How do you grip a surface that is part helix, part loop, and both oily and charged? This site on trigger factor, a bacterial chaperone, here from the Terrabacteria group, mixes leucines and phenylalanines with glutamates, lysines and arginines. A binder has to cover the greasy side chains without stranding the charges away from water.

The target: MSTVAEKIQAFLNDLAIDVIEERVVEYVIREVQNGRKLSEALHDPYVKNRLSDEKLARVLENPEVSAALEAQIAQSFKKREFGFTE

The starting design, an 87-residue minibinder: VSEKELRKLSPRSRRIFRRILRAEMKAFREQVKKMTKRFIRMLKKAAGDKKKMKRLSKRFRRGVRKIYEAMMEDLREYYELLLELDN

The predicted pose of the binder on its target:
């Protein structure tokens, strides 16, 4: 049976993990919104040093990350000037 | 990206890829729609000039082909990224 101290530590560890992931999500959103390629953002030492590749896939499922990426995709097509677009 | 290649992705990565594919296709269709509207306007202005209409048609087809190729390049890059994350 776990002690109260062990249960408190487990709770704090879980909370710390959630905070780290949240900070990585915010970082990736900012970088994508600023025009950085998704692959470059995910390979940045800030991201790689904080999350495993398995957890990075979870970041890509995050709705705010997905929205930022969708906006970047839409914007990239506007920049594709092939003689018949803006 | 072929169906064979997609089967190499984890179920999670396949879901992410399909979401990206949907976004790419939406952007592609919206851009082609804008190009088509512009193309029609330019054809109306060139009515009666057979050479100009032919040049405009060639430019239009080239433009659509190039944005399709750009979309396919985007999708290849996303696929490779997801495959990397799976491994």

All structures and binding outcomes here come from computation, not measurement. Each candidate adds script-chosen swaps to the baseline, the best design so far. Residues belong to the binder unless marked as the target's.

## Candidate 1

F39, in the binder's second helix, rests against target F84; A70, in the third, meets target R80. Is binding worse or better with F39D and A70L?

Prediction: Far worse. L70 still meets target R80, but D39 and F60 both lose target F84. A charge probably suits that aromatic patch poorly, though A70L may share the blame.

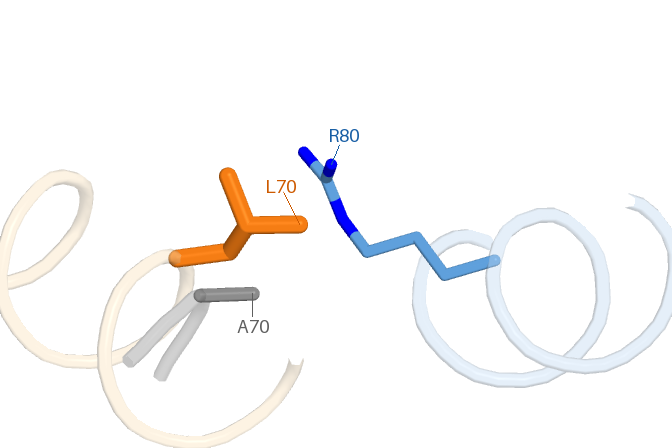
A70L beside target R80, with the old side chain gray, the new one orange and the target blue. Throughout, dashed lines are the polar contacts of just the one model drawn; the text follows the consensus of the predictions, so the two can differ.

## Candidate 2

E24 lies against target I73, E77 pairs with target K37, and Y68 has no steady partner. Are E24K, Y68F and E77D an upgrade?

Prediction: No, a large downgrade. The binder cannot be placed reliably, so contacts offer no explanation.

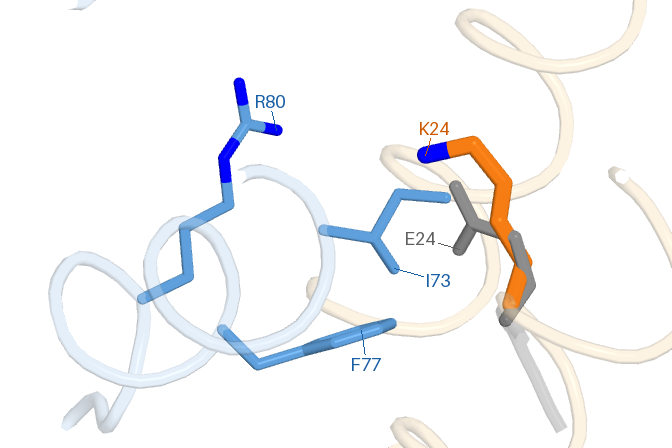
E24K with target I73, F77 and R80.

## Candidate 3

F39 presses on target F84, L56 grazes it, and E77 pairs with target K37. Should F39N, L56I and E77D be avoided?

Prediction: Yes, binding drops sharply. D77 keeps the salt bridge, but neither N39 nor I56 holds the target. A polar residue at 39 is again a likely culprit.

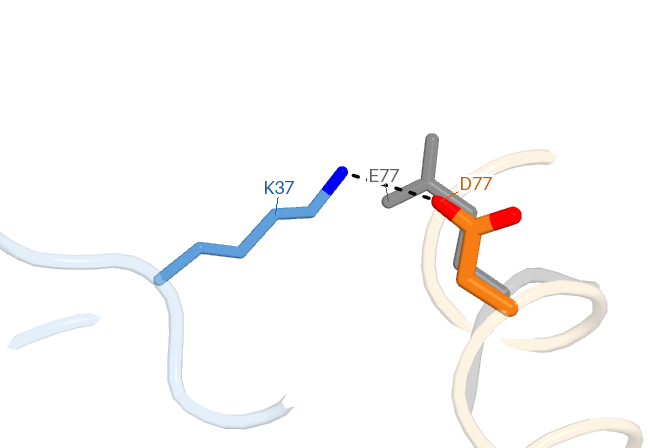
E77D with target K37.

## Candidate 4

R12 spans target E54, A57 and R58 and pairs with target E61, while F39 meets target F84. Is binding worse or better with R12L and F39Y?

Prediction: Neither; about unchanged. L12 loses the salt bridge but still covers target A57 and E61, and Y39 keeps target F84. The retained packing may be enough.

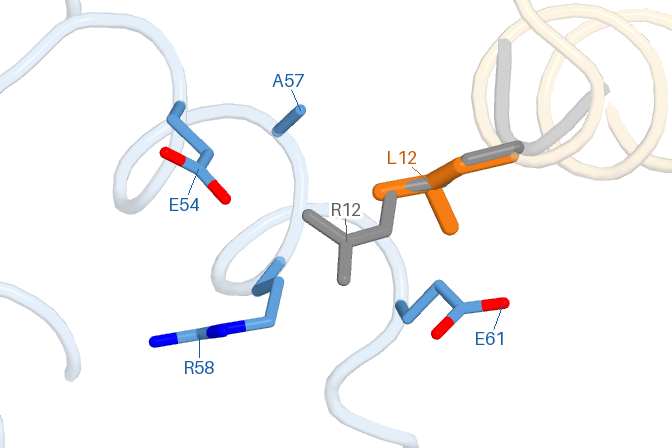
R12L with target E54, A57, R58 and E61.

## Candidate 5

M35 touches target F84 and T85; I67 touches target R80 and F82. Are M35Q and I67A an upgrade?

Prediction: No, a sideways move. Q35 shifts to target F82, and A67 only skims the surface. New salt bridges from R38 and R41 to target E81 and E86 may offset the losses.

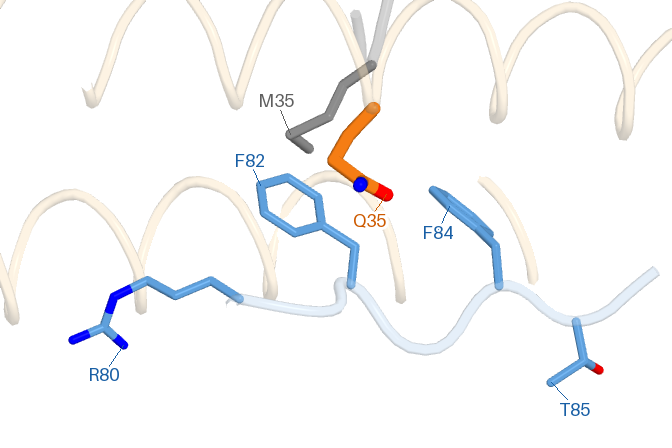
M35Q with target R80, F82, F84 and T85.

## Candidate 6

Within the second helix, E24 and A27 face target I73 and F77. Should E24P and A27V be avoided?

Prediction: Yes, binding falls steeply. No trustworthy arrangement emerges. Proline may disrupt the helix, and valine could add crowding.

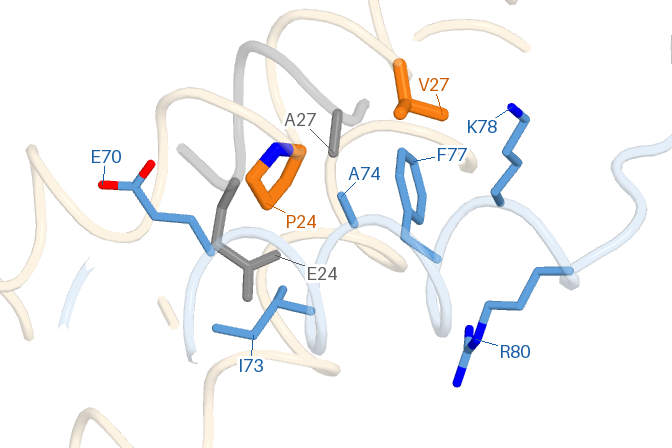
E24P and A27V with target I73, F77 and their neighbors.

## Candidate 7

K66 leans on target F82, and E84 hydrogen-bonds to target H43. Is binding worse or better with K66R and E84I?

Prediction: Much worse. Isoleucine's side chain cannot make that hydrogen bond, but the modelled complex is too uncertain to establish a cause.

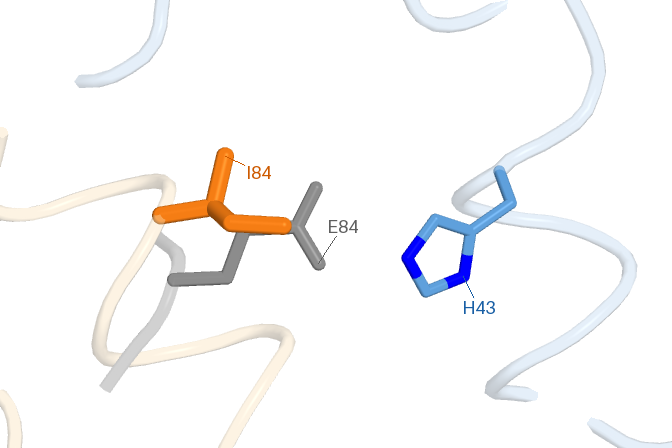
E84I with target H43.

## Candidate 8

I20 sits against target L69, and M35 against target F84 and T85. Are I20V and M35I an upgrade?

Prediction: No, a downgrade. V20 hardly reaches target L69, while I35 keeps only target F84. Shorter reach plausibly loosens the fit.

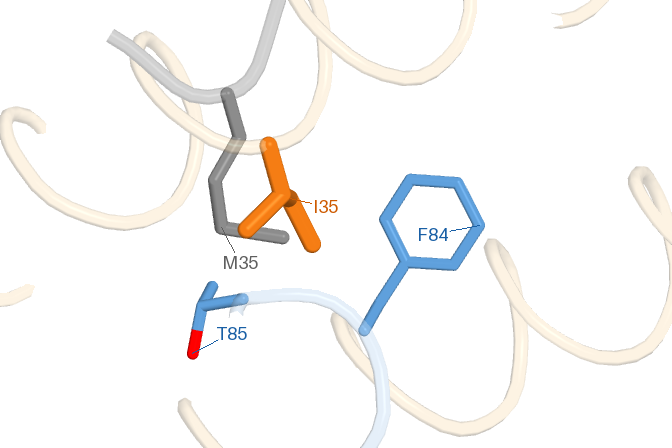
M35I with target F84 and T85.

## Candidate 9

R15 forms a salt bridge with target E61, and Y78 covers target L38 and L69. Should R15K and Y78M be avoided?

Prediction: Yes, binding drops a long way. K15 loses the bridge despite keeping its charge, and M78 merely brushes the leucines. Either loss could matter.

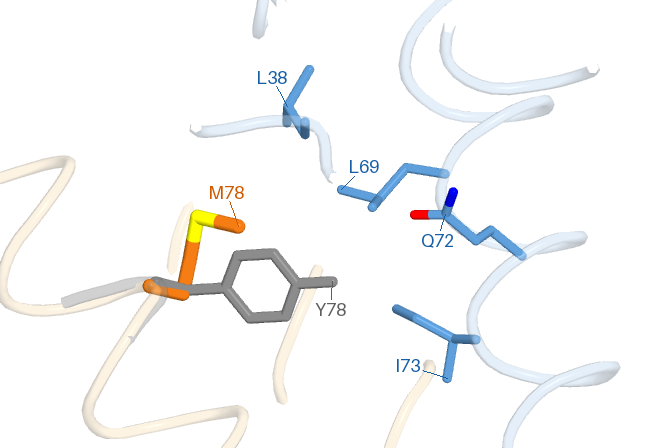
Y78M with target L38, L69, Q72 and I73.

## Candidate 10

I16 touches target L60 and E61, Q31 hydrogen-bonds to target F77's backbone, and K66 meets target F82. Is binding worse or better with I16Y, Q31S and K66A?

Prediction: Far worse. Y16 and S31 find hydrogen bonds to target L60 and E81, and A66 keeps its contact. However, R12 loses contacts and R15 its salt bridge, perhaps displaced by the bulky tyrosine.

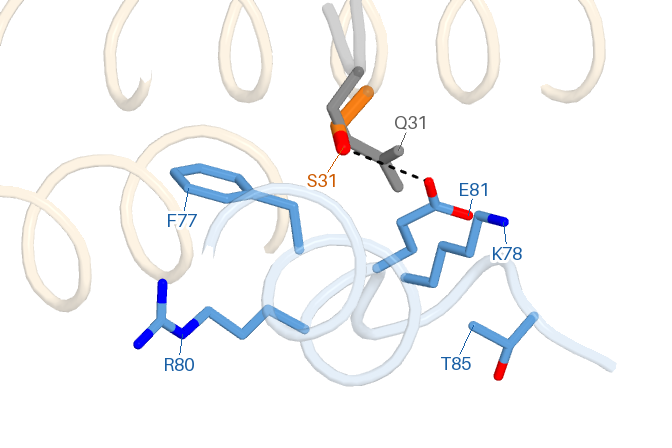
Q31S with target F77, E81, T85 and their neighbors.

## Candidate 11

E24 rests on target I73, while G63, in the third helix, scarcely reaches target F82. Are E24V and G63A an upgrade?

Prediction: Yes, an upgrade. V24 keeps target I73, and A63 now meets target F84. Alanine may fill a small gap and steady the helix, though neither swap is tested alone. Both enter the baseline.

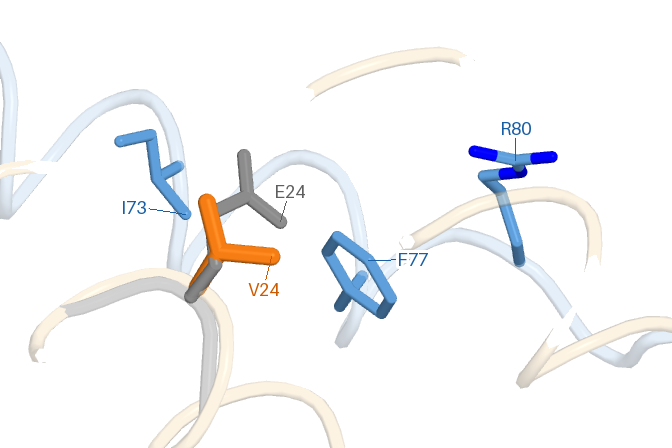
E24V with target I73, F77 and R80.

## Candidate 12

L21 has no steady partner, V24 touches target I73, and F60 touches target F84. Should L21Q, V24E and F60Y be avoided?

Prediction: No, they boost binding. Q21 stays off the target, and E24 and Y60 keep the same partners, so contacts don't explain the gain. All three carry forward alongside A63, returning position 24 to glutamate.

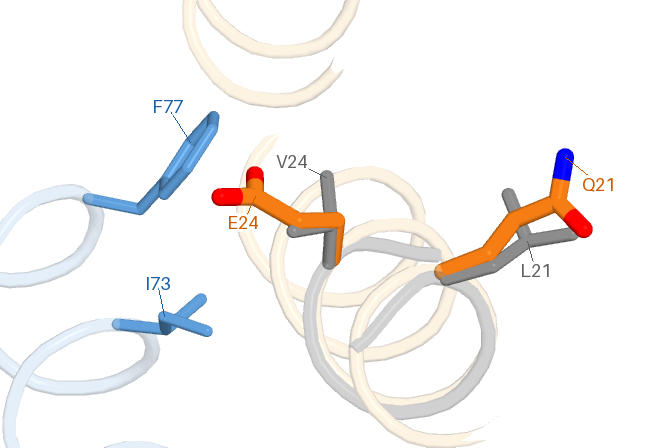
V24E and L21Q with target I73 and F77.

## Candidate 13

Y78 now covers target L38, L69 and I73, while E80 makes no lasting contact. Is binding worse or better with Y78H and E80L?

Prediction: Worse. H78 only grazes the leucines, and L80 finds no partner. The smaller, more polar ring probably covers this oily patch less well.

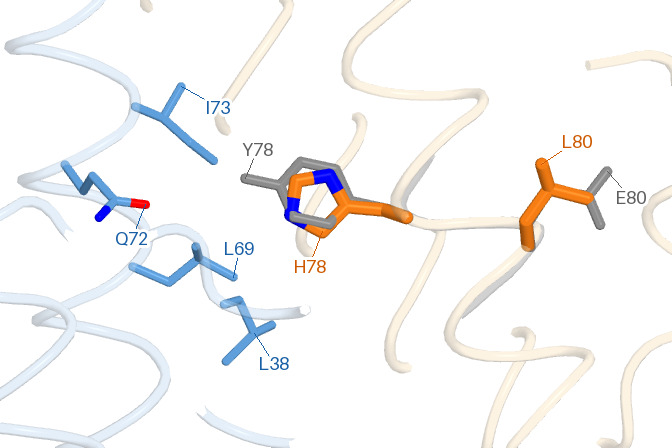
Y78H and E80L with target L38, L69, Q72 and I73.

## Candidate 14

F39 meets target F84; neither F28 nor Y79 steadily touches the target in this baseline. Are F28A, F39L and Y79W an upgrade?

Prediction: No, a sideways move. A28 skims target F77, W79 stays clear, and L39 retains target F84. Position 39 seems to need hydrophobic bulk more than a ring.

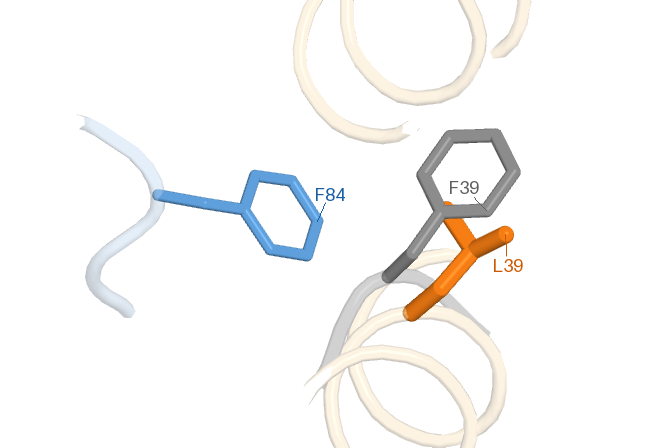
F39L with target F84.

## Candidate 15

A63 sits against target F84, and K66 against target F82. Should A63R and K66A be avoided?

Prediction: Yes, binding drops heavily. R63 engages target F82, G83 and F84, but A66 nearly loses contact, and Q31 and K34 lose hydrogen bonds to the target's backbone. Arginine may push the loop out of place.

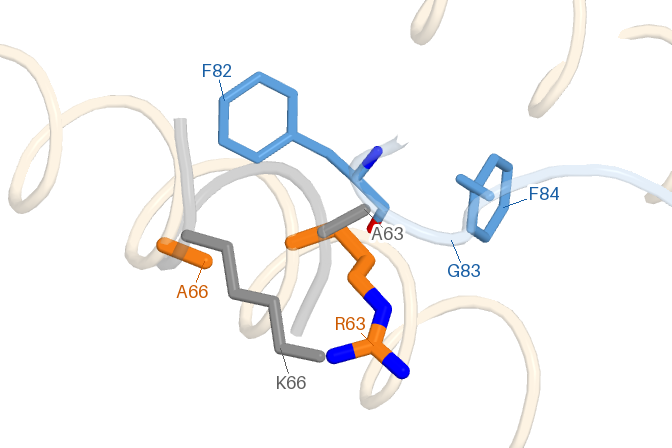
A63R and K66A with target F82, G83 and F84.

## Candidate 16

A23 faces target E70, and F39 faces target F84. Is binding worse or better with A23M and F39Y?

Prediction: Much worse. M23 spreads over target S66, L69, E70 and I73, and Y39 keeps its partner, yet Q31, K34 and M42 lose contacts. Methionine may wedge the helices apart. F39Y looked tolerable earlier, though in a different background.

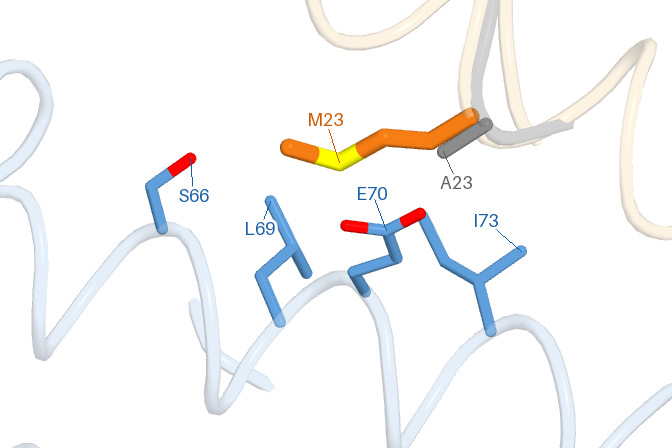
A23M with target S66, L69, E70 and I73.

## Candidate 17

R12 touches target A57 and pairs with target E61; M35 meets target E81 and F84. Are R12F and M35Y an upgrade?

Prediction: No, a downgrade. F12 keeps the packing without the salt bridge. Y35 hydrogen-bonds to target E81 and F82, while Q31 loses target R80 and F82. Since losing that bridge was tolerated earlier, a disturbed loop may be the cause.

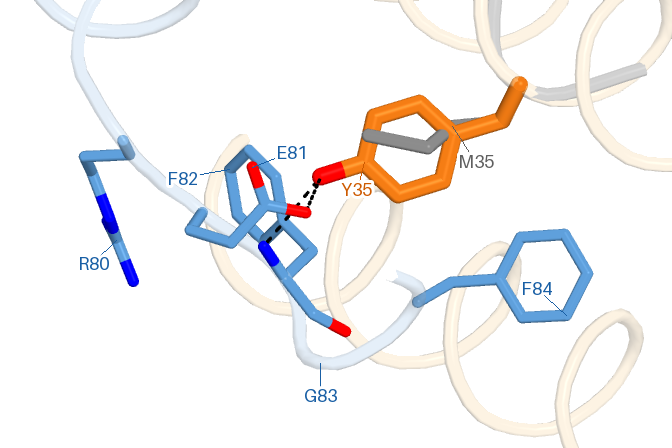
M35Y with target R80, E81, F82, G83 and F84.

## What this target wants

Candidate 12 is the overall best, with better predicted binding than the start and the net swaps L21Q, F60Y and G63A.

Its sequence: VSEKELRKLSPRSRRIFRRIQRAEMKAFREQVKKMTKRFIRMLKKAAGDKKKMKRLSKRYRRAVRKIYEAMMEDLREYYELLLELDN

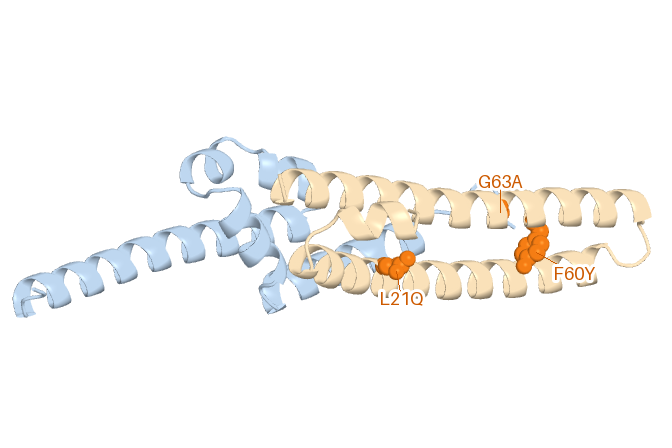
The final complex, with the target pale blue, the binder pale orange and side chains that differ from the start as orange spheres.

Every swap came with others, so lessons about single positions are inferences. The predictions favor a hydrophobic cradle for target F84, built from M35, M42, Y60, a small alanine at 63, and phenylalanine or leucine at 39. Beside it, K66, I67 and A70 cover target F82, while Q31 and K34 hydrogen-bond to the target's backbone.

Along the target's helices, they favor isoleucines at 16 and 20, alanines at 23 and 27, and a broad tyrosine at 78. Polar partners complete the modelled interface: R15 for target E61, R38 and R41 for target E81 and E86, E77 for target K37, and E84 for target H43.

They argue against small polar residues at 39, proline at 24, smaller side chains at 78, and bulk at 16, 23 or 63. A larger residue can gain contacts of its own while predicted binding as a whole gets worse.